Reading a designed interface on an Lrp/AsnC family regulator, one substitution at a time

The target is a transcriptional regulator of the Lrp/AsnC family, proteins that bind DNA and control genes in bacteria and archaea; the sequence used here may be only one domain of it.

Target sequence: MPVDALDTRILRLLLEQPRTSVREYARILGIARGTLQARLDRLERDGVITMAGPALSPAALGHPVLAFVHIEVTQGHLDDVGEELAAIPEIVEAHSITGGGDLLARVVARDAAHLEDVIQQLIRLPEVVRTRTEVALRQRVPHRLLPLVESIGRAAQEPPTTGSRPTPAPGTRPRH

The site on the target combines a helix running through Ala112, Ala113, Leu115, Glu116, Asp117, Gln120, Ile123 and Arg124, a loop around Leu125, Pro126 and Val128, and strand residues from Arg130 to Val135, with Val65 and Leu137 nearby. It therefore offers greasy patches, acidic spots at Glu116 and Asp117, and basic ones at Arg124, Arg130 and Arg132.

The binder is a small protein that meets this site with two helices, here called helix 1 and helix 2.

Starting design: MTEEEFSFIMRILDKAQNELAKLIKKYAKEGNPKMVKYYEDKLEDVSEIIRIVMDEFLEEQAKQ

A model of the two together, with the target as the first chain:
């Protein structure tokens, strides 16, 4: 379900001005409100727009410490350990990663002692073989999707080229 | 402490934690509570060292 140029203009506007009405978005975009609503409904149906709540800052919630914890799991037990990770509130995201039996968890904590408590909880799980903790330092690039949406929009406006290996969207970071 | 020194020390401490946790699980499975207690005490010692090292490093990072 590829997004087109109008879709990317809509997505940019939602990301830049998230608390504006559908009527105001339609005015800014220069399209009928019914047209915009139909596009929004399709983007939601297709899963491009998710029903996530507001973006929250763990640091502002008193959890400024961030670590990435690599978790080696006994073969055949990824689902069991995944369920145990889901029960730990400080684990805000986790993925299985390549390497068979490995998980990567994003962990937030109040301080060093709290982080260590979470690590202790992980290494004591019966099917956890080992962990490796990497404490995050300065955030260099925040979680954000606007540059990606912009890149997709530029590619959607470029005519196809033939006989070459086009780079559909060189550079996902605009230069200002 | 430099980021490189912190990373190296934490790698060593991670390995110590992992080995101690492995021994605890082994002796728990074997039904040997004396050895479980012994290695749990060692793991707590290592955990306290980790907390001190992390706290000092994070505090230093916040000052810059």
């Amino acid at each position: 379900m590829p997004v087109d140029a109008l879709d990317t203009r809509i997505l940019r506007l939602l990301l830049e001005q998230p608390r504006t009405s559908v009527r105001e978005y339609a005015r800014i975009l220069g399209i009928a409100r019914g047209t915009l609503q139909a596009r929004l409904d399709r983007l939601e149906r297709d899963g491009v727009i998710t029903m996530a709540g507001p973006a929250l800052s763990p640091a502002a919630l008193g959890h400024p410490v961030l670590a990435f914890v690599h978790i080696e799991v006994t073969q055949g037990h990824l689902d069991d350990v995944g369920e145990e990770l889901a029960a730990i509130p400080e684990i805000v995201e986790a993925h299985s990663i390549t390497g068979g039996g490995d998980l990567l968890a994003r962990v937030v904590a109040r301080d060093a002692a709290h982080l260590e408590d979470v690590i202790q909880q992980l290494i004591r799980l019966p099917e956890v073989v080992r962990t490796r903790t990497e404490v995050a330092l300065r955030q260099r690039v925040p979680h954000r999707l606007l540059p990606l949406v912009e890149s997709i929009g530029r590619a959607a406006q470029e005519p196809p080229t033939t006989g070459s290996r086009p780079t559909p969207a060189p550079g996902t970071r605009p230069r200002h | 402490m430099t980021e490189e020194e912190f990373s190296f020390i934490m790698r060593i401490l991670d390995k110590a934690q992992n080995e101690l946790a492995k021994l605890i699980k082994k002796y728990a499975k074997e039904g040997n509570p004396k050895m479980v207690k012994y290695y749990e005490d060692k793991l707590e010692d290592v955990s306290e060292i980790i907390r001190i090292v992390m706290d000092e490093f994070l505090e230093e990072q916040a000052k810059q």

Both the structures and the effects on binding described below are computed estimates, and no experiment has tested them. Each round changes the parent, meaning the best design so far, and a changed design becomes the new parent only if it is predicted to be better.

1. Q: On helix 1, Gln17 hydrogen-bonds to the target's Glu116 and packs against Ile123; on helix 2, Leu43 lies against Gln120 and Ile123. What happens with Gln17 to His and Leu43 to Gln together?
A: A large predicted loss, so the parent stays. The model no longer places the binder reliably, leaving no new contacts to read. Gln43 puts a polar group where a greasy one met Ile123, which may contribute, but the two substitutions cannot be separated.

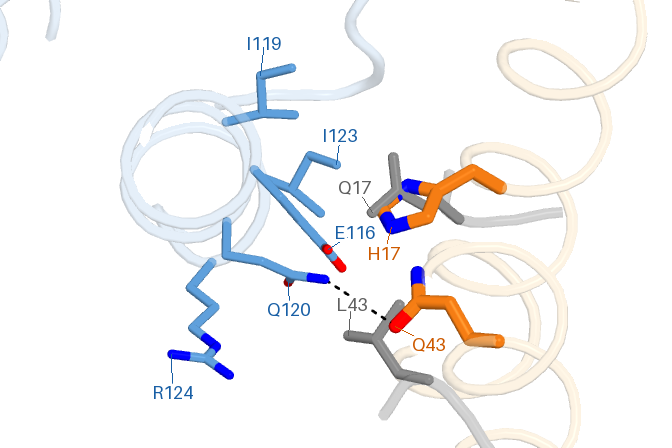
Binder substitutions Gln17 to His and Leu43 to Gln, with the old side chains in gray, the new ones in orange and target residues Glu116, Gln120 and Ile123 among those in blue. The close-ups each come from a single predicted structure, whose polar contacts are dashed; some don't hold up in repeat predictions, and the text doesn't count them.

2. Q: Asp14 on helix 1 hydrogen-bonds to the backbone of the target's Thr133. On helix 2, Arg51 packs on Ala113 and Glu116 and pairs with Asp117, while Leu58 covers Val65 and Ala112. What do Asp14 to Asn, Arg51 to His and Leu58 to Phe do as a set?
A: The prediction drops by a large margin, and the parent is kept. Again there is no dependable placement. Asn14 and His51 both weaken the binder's charge at this site, a possible reason, though the round cannot say which substitution matters most.

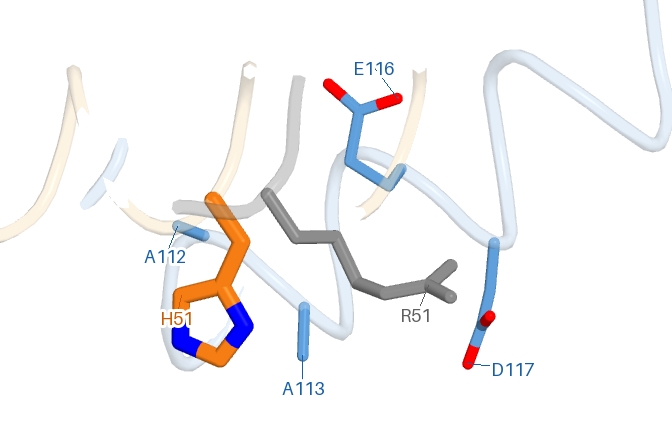
Binder substitution Arg51 to His, shown beside target residues Ala112, Ala113, Glu116 and Asp117.

3. Q: Arg11, on helix 1, sits close to the target's Arg132, a pairing of like charges. What if the only substitution is Arg11 to Gln?
A: Essentially no predicted change, and the parent remains in place. Gln11 makes no lasting contact with the target. Removing a positive charge from beside Arg132 might have been expected to help; perhaps the lost repulsion was small, or was offset by something the contacts do not show.

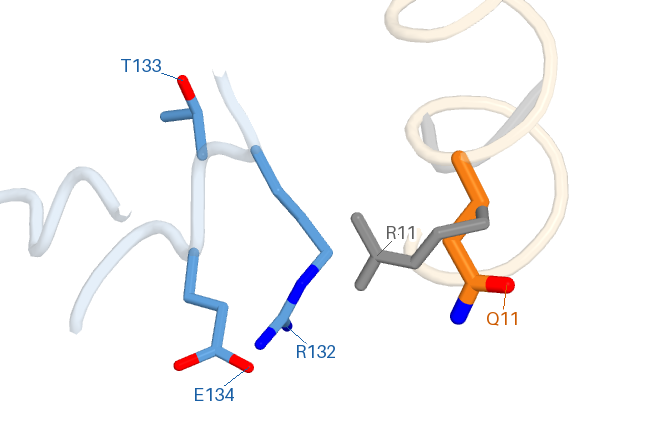
Binder substitution Arg11 to Gln, near target residues Arg132, Thr133 and Glu134.

4. Q: Asp14 still holds the backbone of Thr133 through its side chain. What follows from Asp14 to Glu alone, which keeps the negative charge and lengthens the side chain?
A: A clear predicted gain, and Glu14 is carried forward. The hydrogen bond to the Thr133 backbone survives. Elsewhere, the binder's Ser47 gains a hydrogen bond to Gln120 and Gln61 comes to rest on Leu137, while Met54 gives up its contact with Glu116. The longer acid evidently suits this spot in the model, but the contacts do not fully explain the gain.

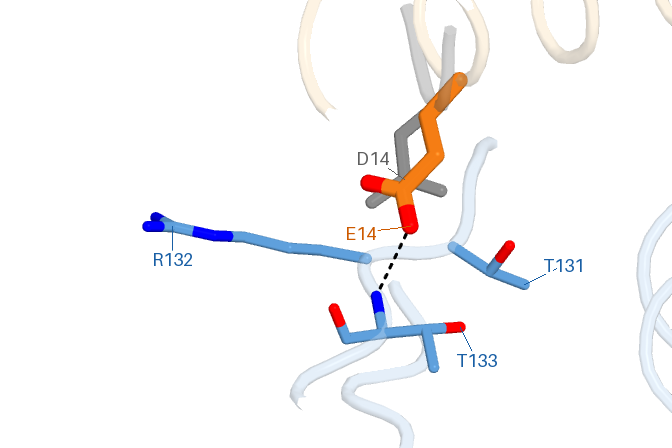
Binder substitution Asp14 to Glu, near target residues Thr131, Arg132 and Thr133.

5. Q: Three helix 2 residues change next. Glu40 forms a salt bridge with the target's Arg124, Leu58 covers Val65 and Ala112, and Gln61 touches Leu137. What do Glu40 to Arg, Leu58 to Asp and Gln61 to Tyr bring?
A: They bring a large predicted loss; the parent is unchanged. The model finds no trustworthy arrangement. Asp58 would set a charge against the greasy Val65 and Ala112, a likely part of the problem, although Arg40 and Tyr61 arrive in the same round.

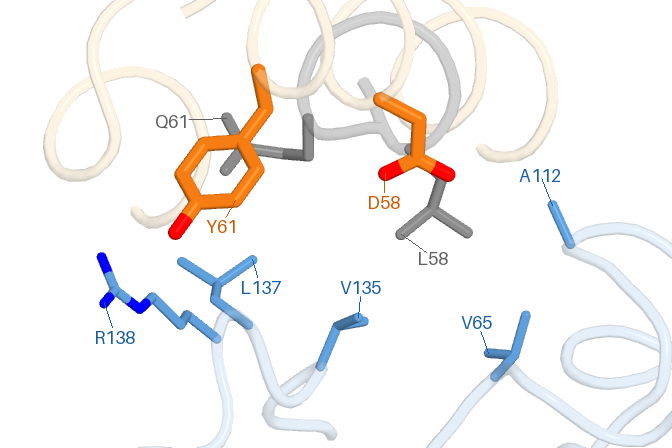
Binder substitutions Leu58 to Asp and Gln61 to Tyr, beside target residues Val65, Ala112 and Leu137.

6. Q: Phe6 packs on the target's Val135, Asn18 lies on Arg130 and hydrogen-bonds to the Thr131 backbone, and Phe57 on helix 2 covers Leu137. How do Phe6 to Tyr, Asn18 to Gln and Phe57 to Ser fare?
A: Badly: the predicted loss is large, and none of the three is kept. The binder's position becomes uncertain. Ser57 is small and polar, so it probably covers Leu137 poorly, but the other two substitutions may also share the blame.

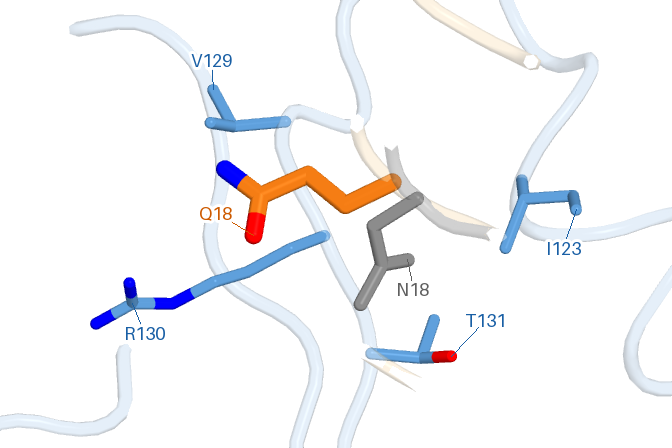
Binder substitution Asn18 to Gln, near target residues Arg130 and Thr131.

7. Q: Ala21, a small residue on helix 1, rests on the target's Ile123, and Met54 on helix 2 packs on Ala112 and Leu115. What is the effect of Ala21 to Leu with Met54 to Phe?
A: There is a large predicted loss, and the parent holds. No reliable pose emerges. Both new side chains are greasy, so polarity is not the obvious fault; the extra bulk of Leu21 may crowd the contact with Ile123. Phe54 could equally be responsible.

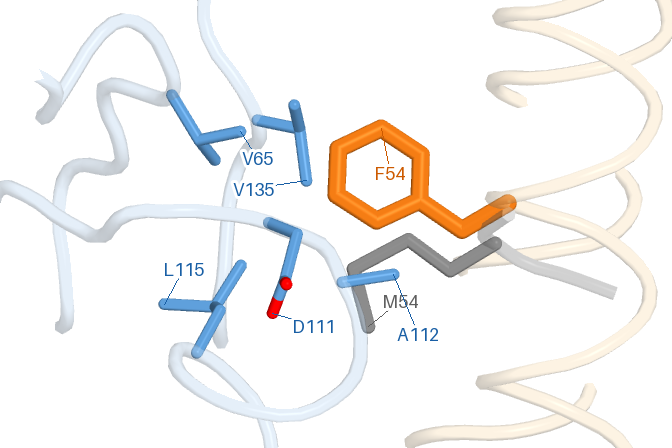
Binder substitution Met54 to Phe, near target residues Ala112, Leu115 and Val135.

8. Q: Lys25 on helix 1 hydrogen-bonds to the backbone of Ile123, Leu125 and Val128 and packs on Arg124. What happens when Lys25 to Tyr is joined by Met54 to Glu and Phe57 to Ile, both on helix 2?
A: Another large predicted loss, with the parent retained. The interface cannot be modeled with confidence. Glu54 would bring a negative charge to the greasy contact with Ala112 and Leu115, which looks unfavorable, yet Tyr25 and Ile57 also replace side chains that were in use.

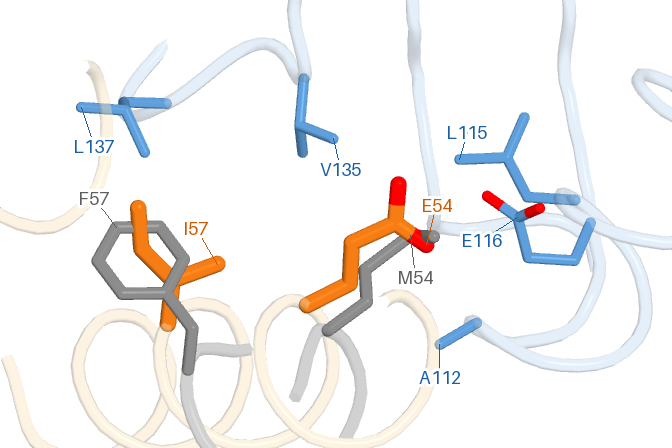
Binder substitutions Met54 to Glu and Phe57 to Ile, near target residues Ala112, Leu115 and Leu137.

9. Q: In the current parent, Arg11 packs on Arg132 despite the like charge and forms a salt bridge with the target's Glu134. What do Arg11 to Asn, Asn18 to Arg and Ala21 to His, all on helix 1, do together?
A: The set suffers a large predicted loss and is dropped. Its placement is unreliable. Arg18 would add a positive charge where Asn18 met Arg130, so repulsion is one plausible cause, with Asn11 and His21 still possible contributors.

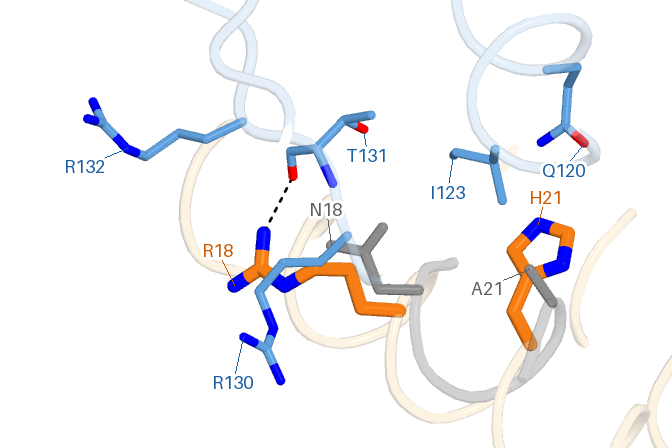
Binder substitutions Asn18 to Arg and Ala21 to His, near target residues Ile123, Arg130 and Thr131.

10. Q: What if Arg11 to Lys, which keeps the positive charge, comes with Lys25 to Met, which removes one?
A: The predicted loss is large, and the parent continues. No settled pose is available. Met25 cannot supply the side-chain hydrogen bonds that Lys25 gives to the backbone of Ile123, Leu125 and Val128, a reasonable suspect, though Lys11 was not tested apart from it.

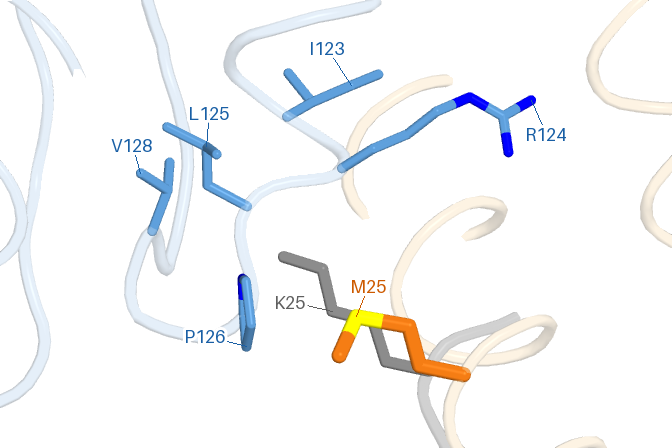
Binder substitution Lys25 to Met, near target residues Ile123, Leu125 and Val128.

11. Q: Ile50 on helix 2 packs on the target's Glu116. What do Ile50 to Arg and Leu58 to Met do together?
A: A plain predicted loss, so both are set aside. This time the contacts can be read. Arg50 forms a salt bridge with Glu116, while Met58 keeps Val65 but loses Ala112. Glu14 adds contacts to Thr131 and Thr133, but Gln17 leaves Ile123, Arg51 no longer packs on Glu116, and Gln61 leaves Leu137. The new salt bridge perhaps fails to repay this lost packing.

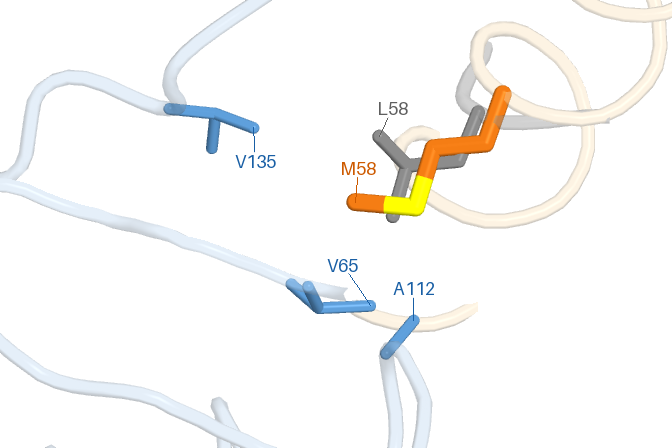
Binder substitution Leu58 to Met, near target residues Val65, Ala112 and Val135.

12. Q: Arg51 packs on Ala113 and Glu116 and pairs with Asp117. What does Arg51 to Tyr do alone?
A: It costs the design a plain amount in the prediction, and Arg51 stays. Tyr51 still packs on Ala113 and Glu116, but the salt bridge with Asp117 is gone. Met54 picks up Val135 while Leu58 loses Ala112. The likely reason is that an uncharged ring cannot replace the positive charge facing Asp117.

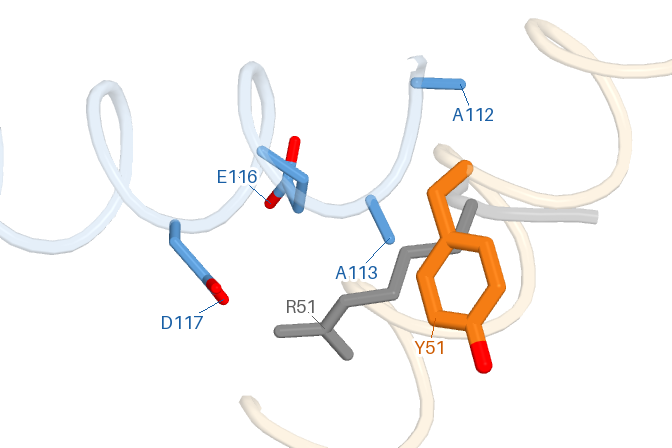
Binder substitution Arg51 to Tyr, near target residues Ala113, Glu116 and Asp117.

13. Q: What follows when Glu14 to Val, Glu40 to Lys and Leu58 to Ile are made at once?
A: A large predicted loss follows, and the parent is kept. The pose is not dependable. Lys40 would face Arg124 with a like charge in place of a salt bridge, which may well hurt. Val14 also gives up the side-chain hydrogen bond to the Thr133 backbone, and the share of each substitution is unknown.

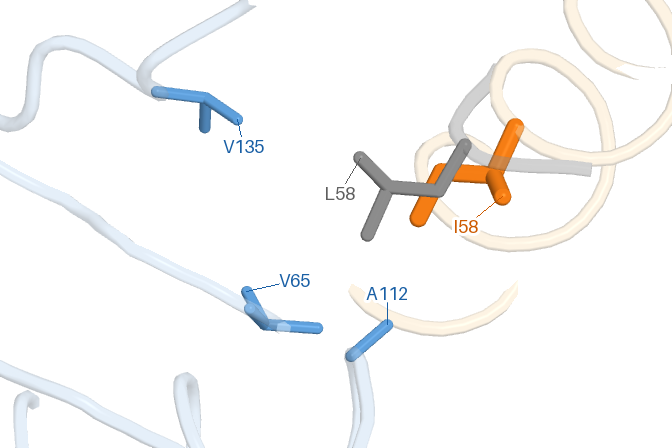
Binder substitution Leu58 to Ile, with the variant laid onto the earlier design's pose, near target residues Val65, Ala112 and Val135.

14. Q: Glu3, near the start of helix 1, packs on the target's Leu137, and Asp55 on helix 2 has only a marginal contact with Ala112. What do Glu3 to Val and Asp55 to Ala achieve together?
A: A clear predicted gain, and both substitutions enter the parent. Val3 still packs on Leu137, and Ala55 remains marginal to Ala112. An uncharged, greasy side chain probably suits Leu137 better than an acid, but the gain belongs to the pair.

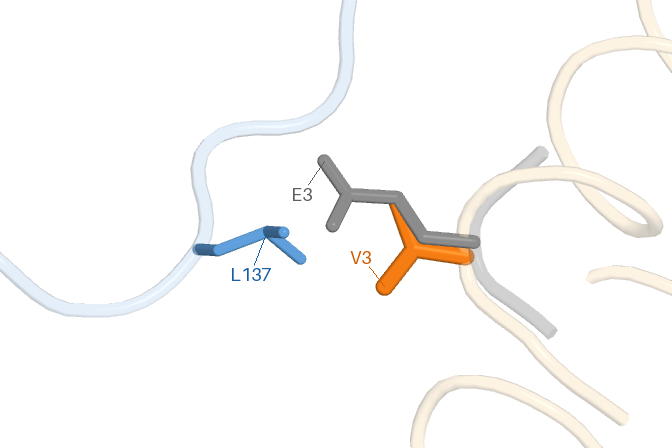
Binder substitution Glu3 to Val, beside target residue Leu137.

15. Q: What does Arg51 to His do when nothing else changes?
A: The predicted loss is large, and Arg51 remains. His51 packs on Ala112 and Ala113, but its contacts with Glu116 and Asp117 disappear. His is shorter than Arg and usually carries little positive charge, so it probably serves this acidic corner poorly.

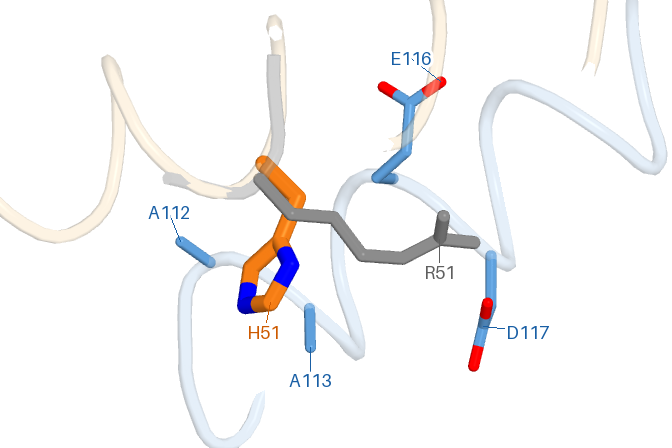
Binder substitution Arg51 to His, near target residues Ala112, Ala113, Glu116 and Asp117.

16. Q: What if Gln17 to Val is combined with Arg51 to Asn?
A: The result is a large predicted loss, leaving the parent as it was. Val17 keeps Ile123 but not the hydrogen bond to Glu116. Asn51 packs on Ala113 and hydrogen-bonds to its backbone, yet loses Glu116 and Asp117; Leu43 also leaves Gln120. Losing the positive charge at 51 is a probable factor, not a proven one.

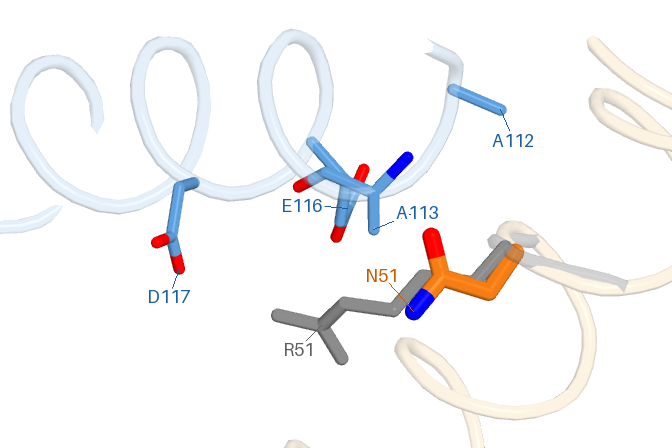
Binder substitution Arg51 to Asn, near target residues Ala113, Glu116 and Asp117.

17. Q: Met10 on helix 1 has no lasting contact with the target. What do Met10 to Phe, Gln17 to Ser and Arg51 to Lys do together?
A: The set earns a clear predicted gain and becomes the parent. Phe10 now packs on Thr133, and Lys51 keeps the packing on Ala113 and Glu116 and the salt bridge with Asp117. Ser17 retains only faint contacts, without the hydrogen bond to Glu116. Glu14 adds a hydrogen bond to Thr133, and Ser47 packs on Gln120. The new aromatic contact may help, but the credit is shared.

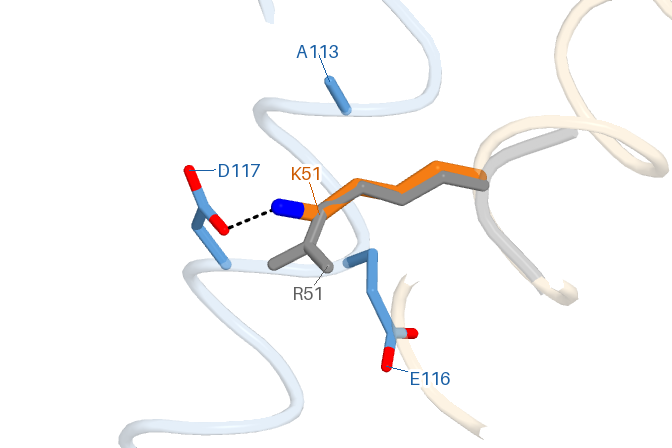
Binder substitution Arg51 to Lys, near target residues Ala113, Glu116 and Asp117.

18. Q: What do Phe6 to Tyr, Ile50 to Arg and Met54 to Phe do to this parent?
A: They produce a plain predicted loss and are not kept. Arg50 packs on Glu116 and forms a salt bridge with it, and Phe54 touches Ala112, Glu116 and Ile119. However, Tyr6 loses Val135, Val3 leaves Leu137, Phe10 leaves Thr133, and Glu14 loses one of its hydrogen bonds to Thr133. The more polar Tyr6 may suit Val135 less well, though the round does not isolate it.

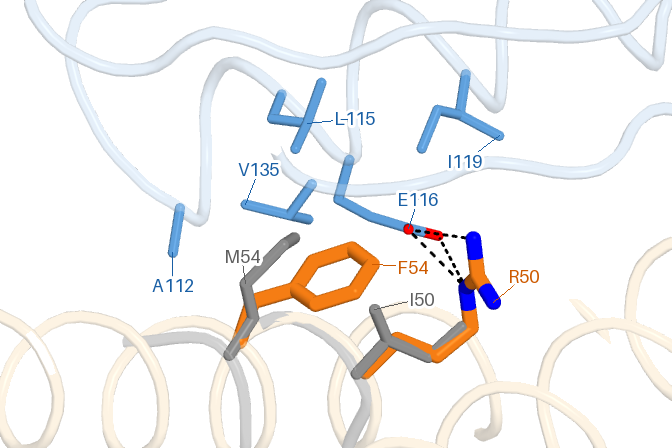
Binder substitutions Met54 to Phe and Ile50 to Arg, near target residues Ala112, Leu115 and Glu116.

The best design overall is the parent from round 17, predicted to be far better than the start. It carries Val3, Phe10, Glu14, Ser17, Lys51 and Ala55, and its modeled interface is confident.

Final design: MTVEEFSFIFRILEKASNELAKLIKKYAKEGNPKMVKYYEDKLEDVSEIIKIVMAEFLEEQAKQ

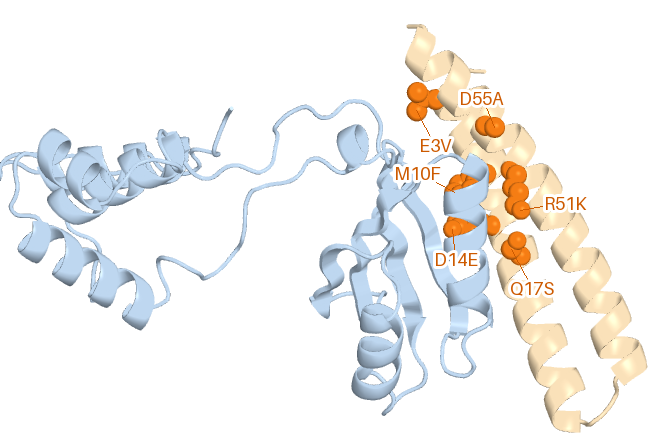
The whole final complex, with the target in pale blue, the binder in pale orange and the side chains that differ from the start as orange spheres.

What does this target want from a binder? The predictions favor an acid at 14, where Glu beats Asp in a direct test, and a long, positively charged side chain at 51 to meet Glu116 and Asp117. Tyr and His each lose there when tested alone, while Lys is accepted as part of a winning set.

Greasy side chains appear to suit 3, 6, 10, 43, 50, 54, 57 and 58, where they cover Leu137, Val135, Thr133 and the target helix. Support is weaker here, because these positions changed only alongside others. Even a salt bridge from Arg50 to Glu116 comes with a predicted loss in both rounds that contain it.

The models also favor keeping Lys25 for the loop backbone, Glu40 for Arg124, Asn18 for Thr131 and a small Ala21 beside Ile123; every set that altered them lost, though none isolates them. Positions 11 and 17 look more forgiving: Gln11 alone changes little, and Ser17 sits in the best design. The things to avoid are positive charge facing Arg124 or Arg130, charge or small polar groups on the greasy patches, and loss of the positive charge at 51.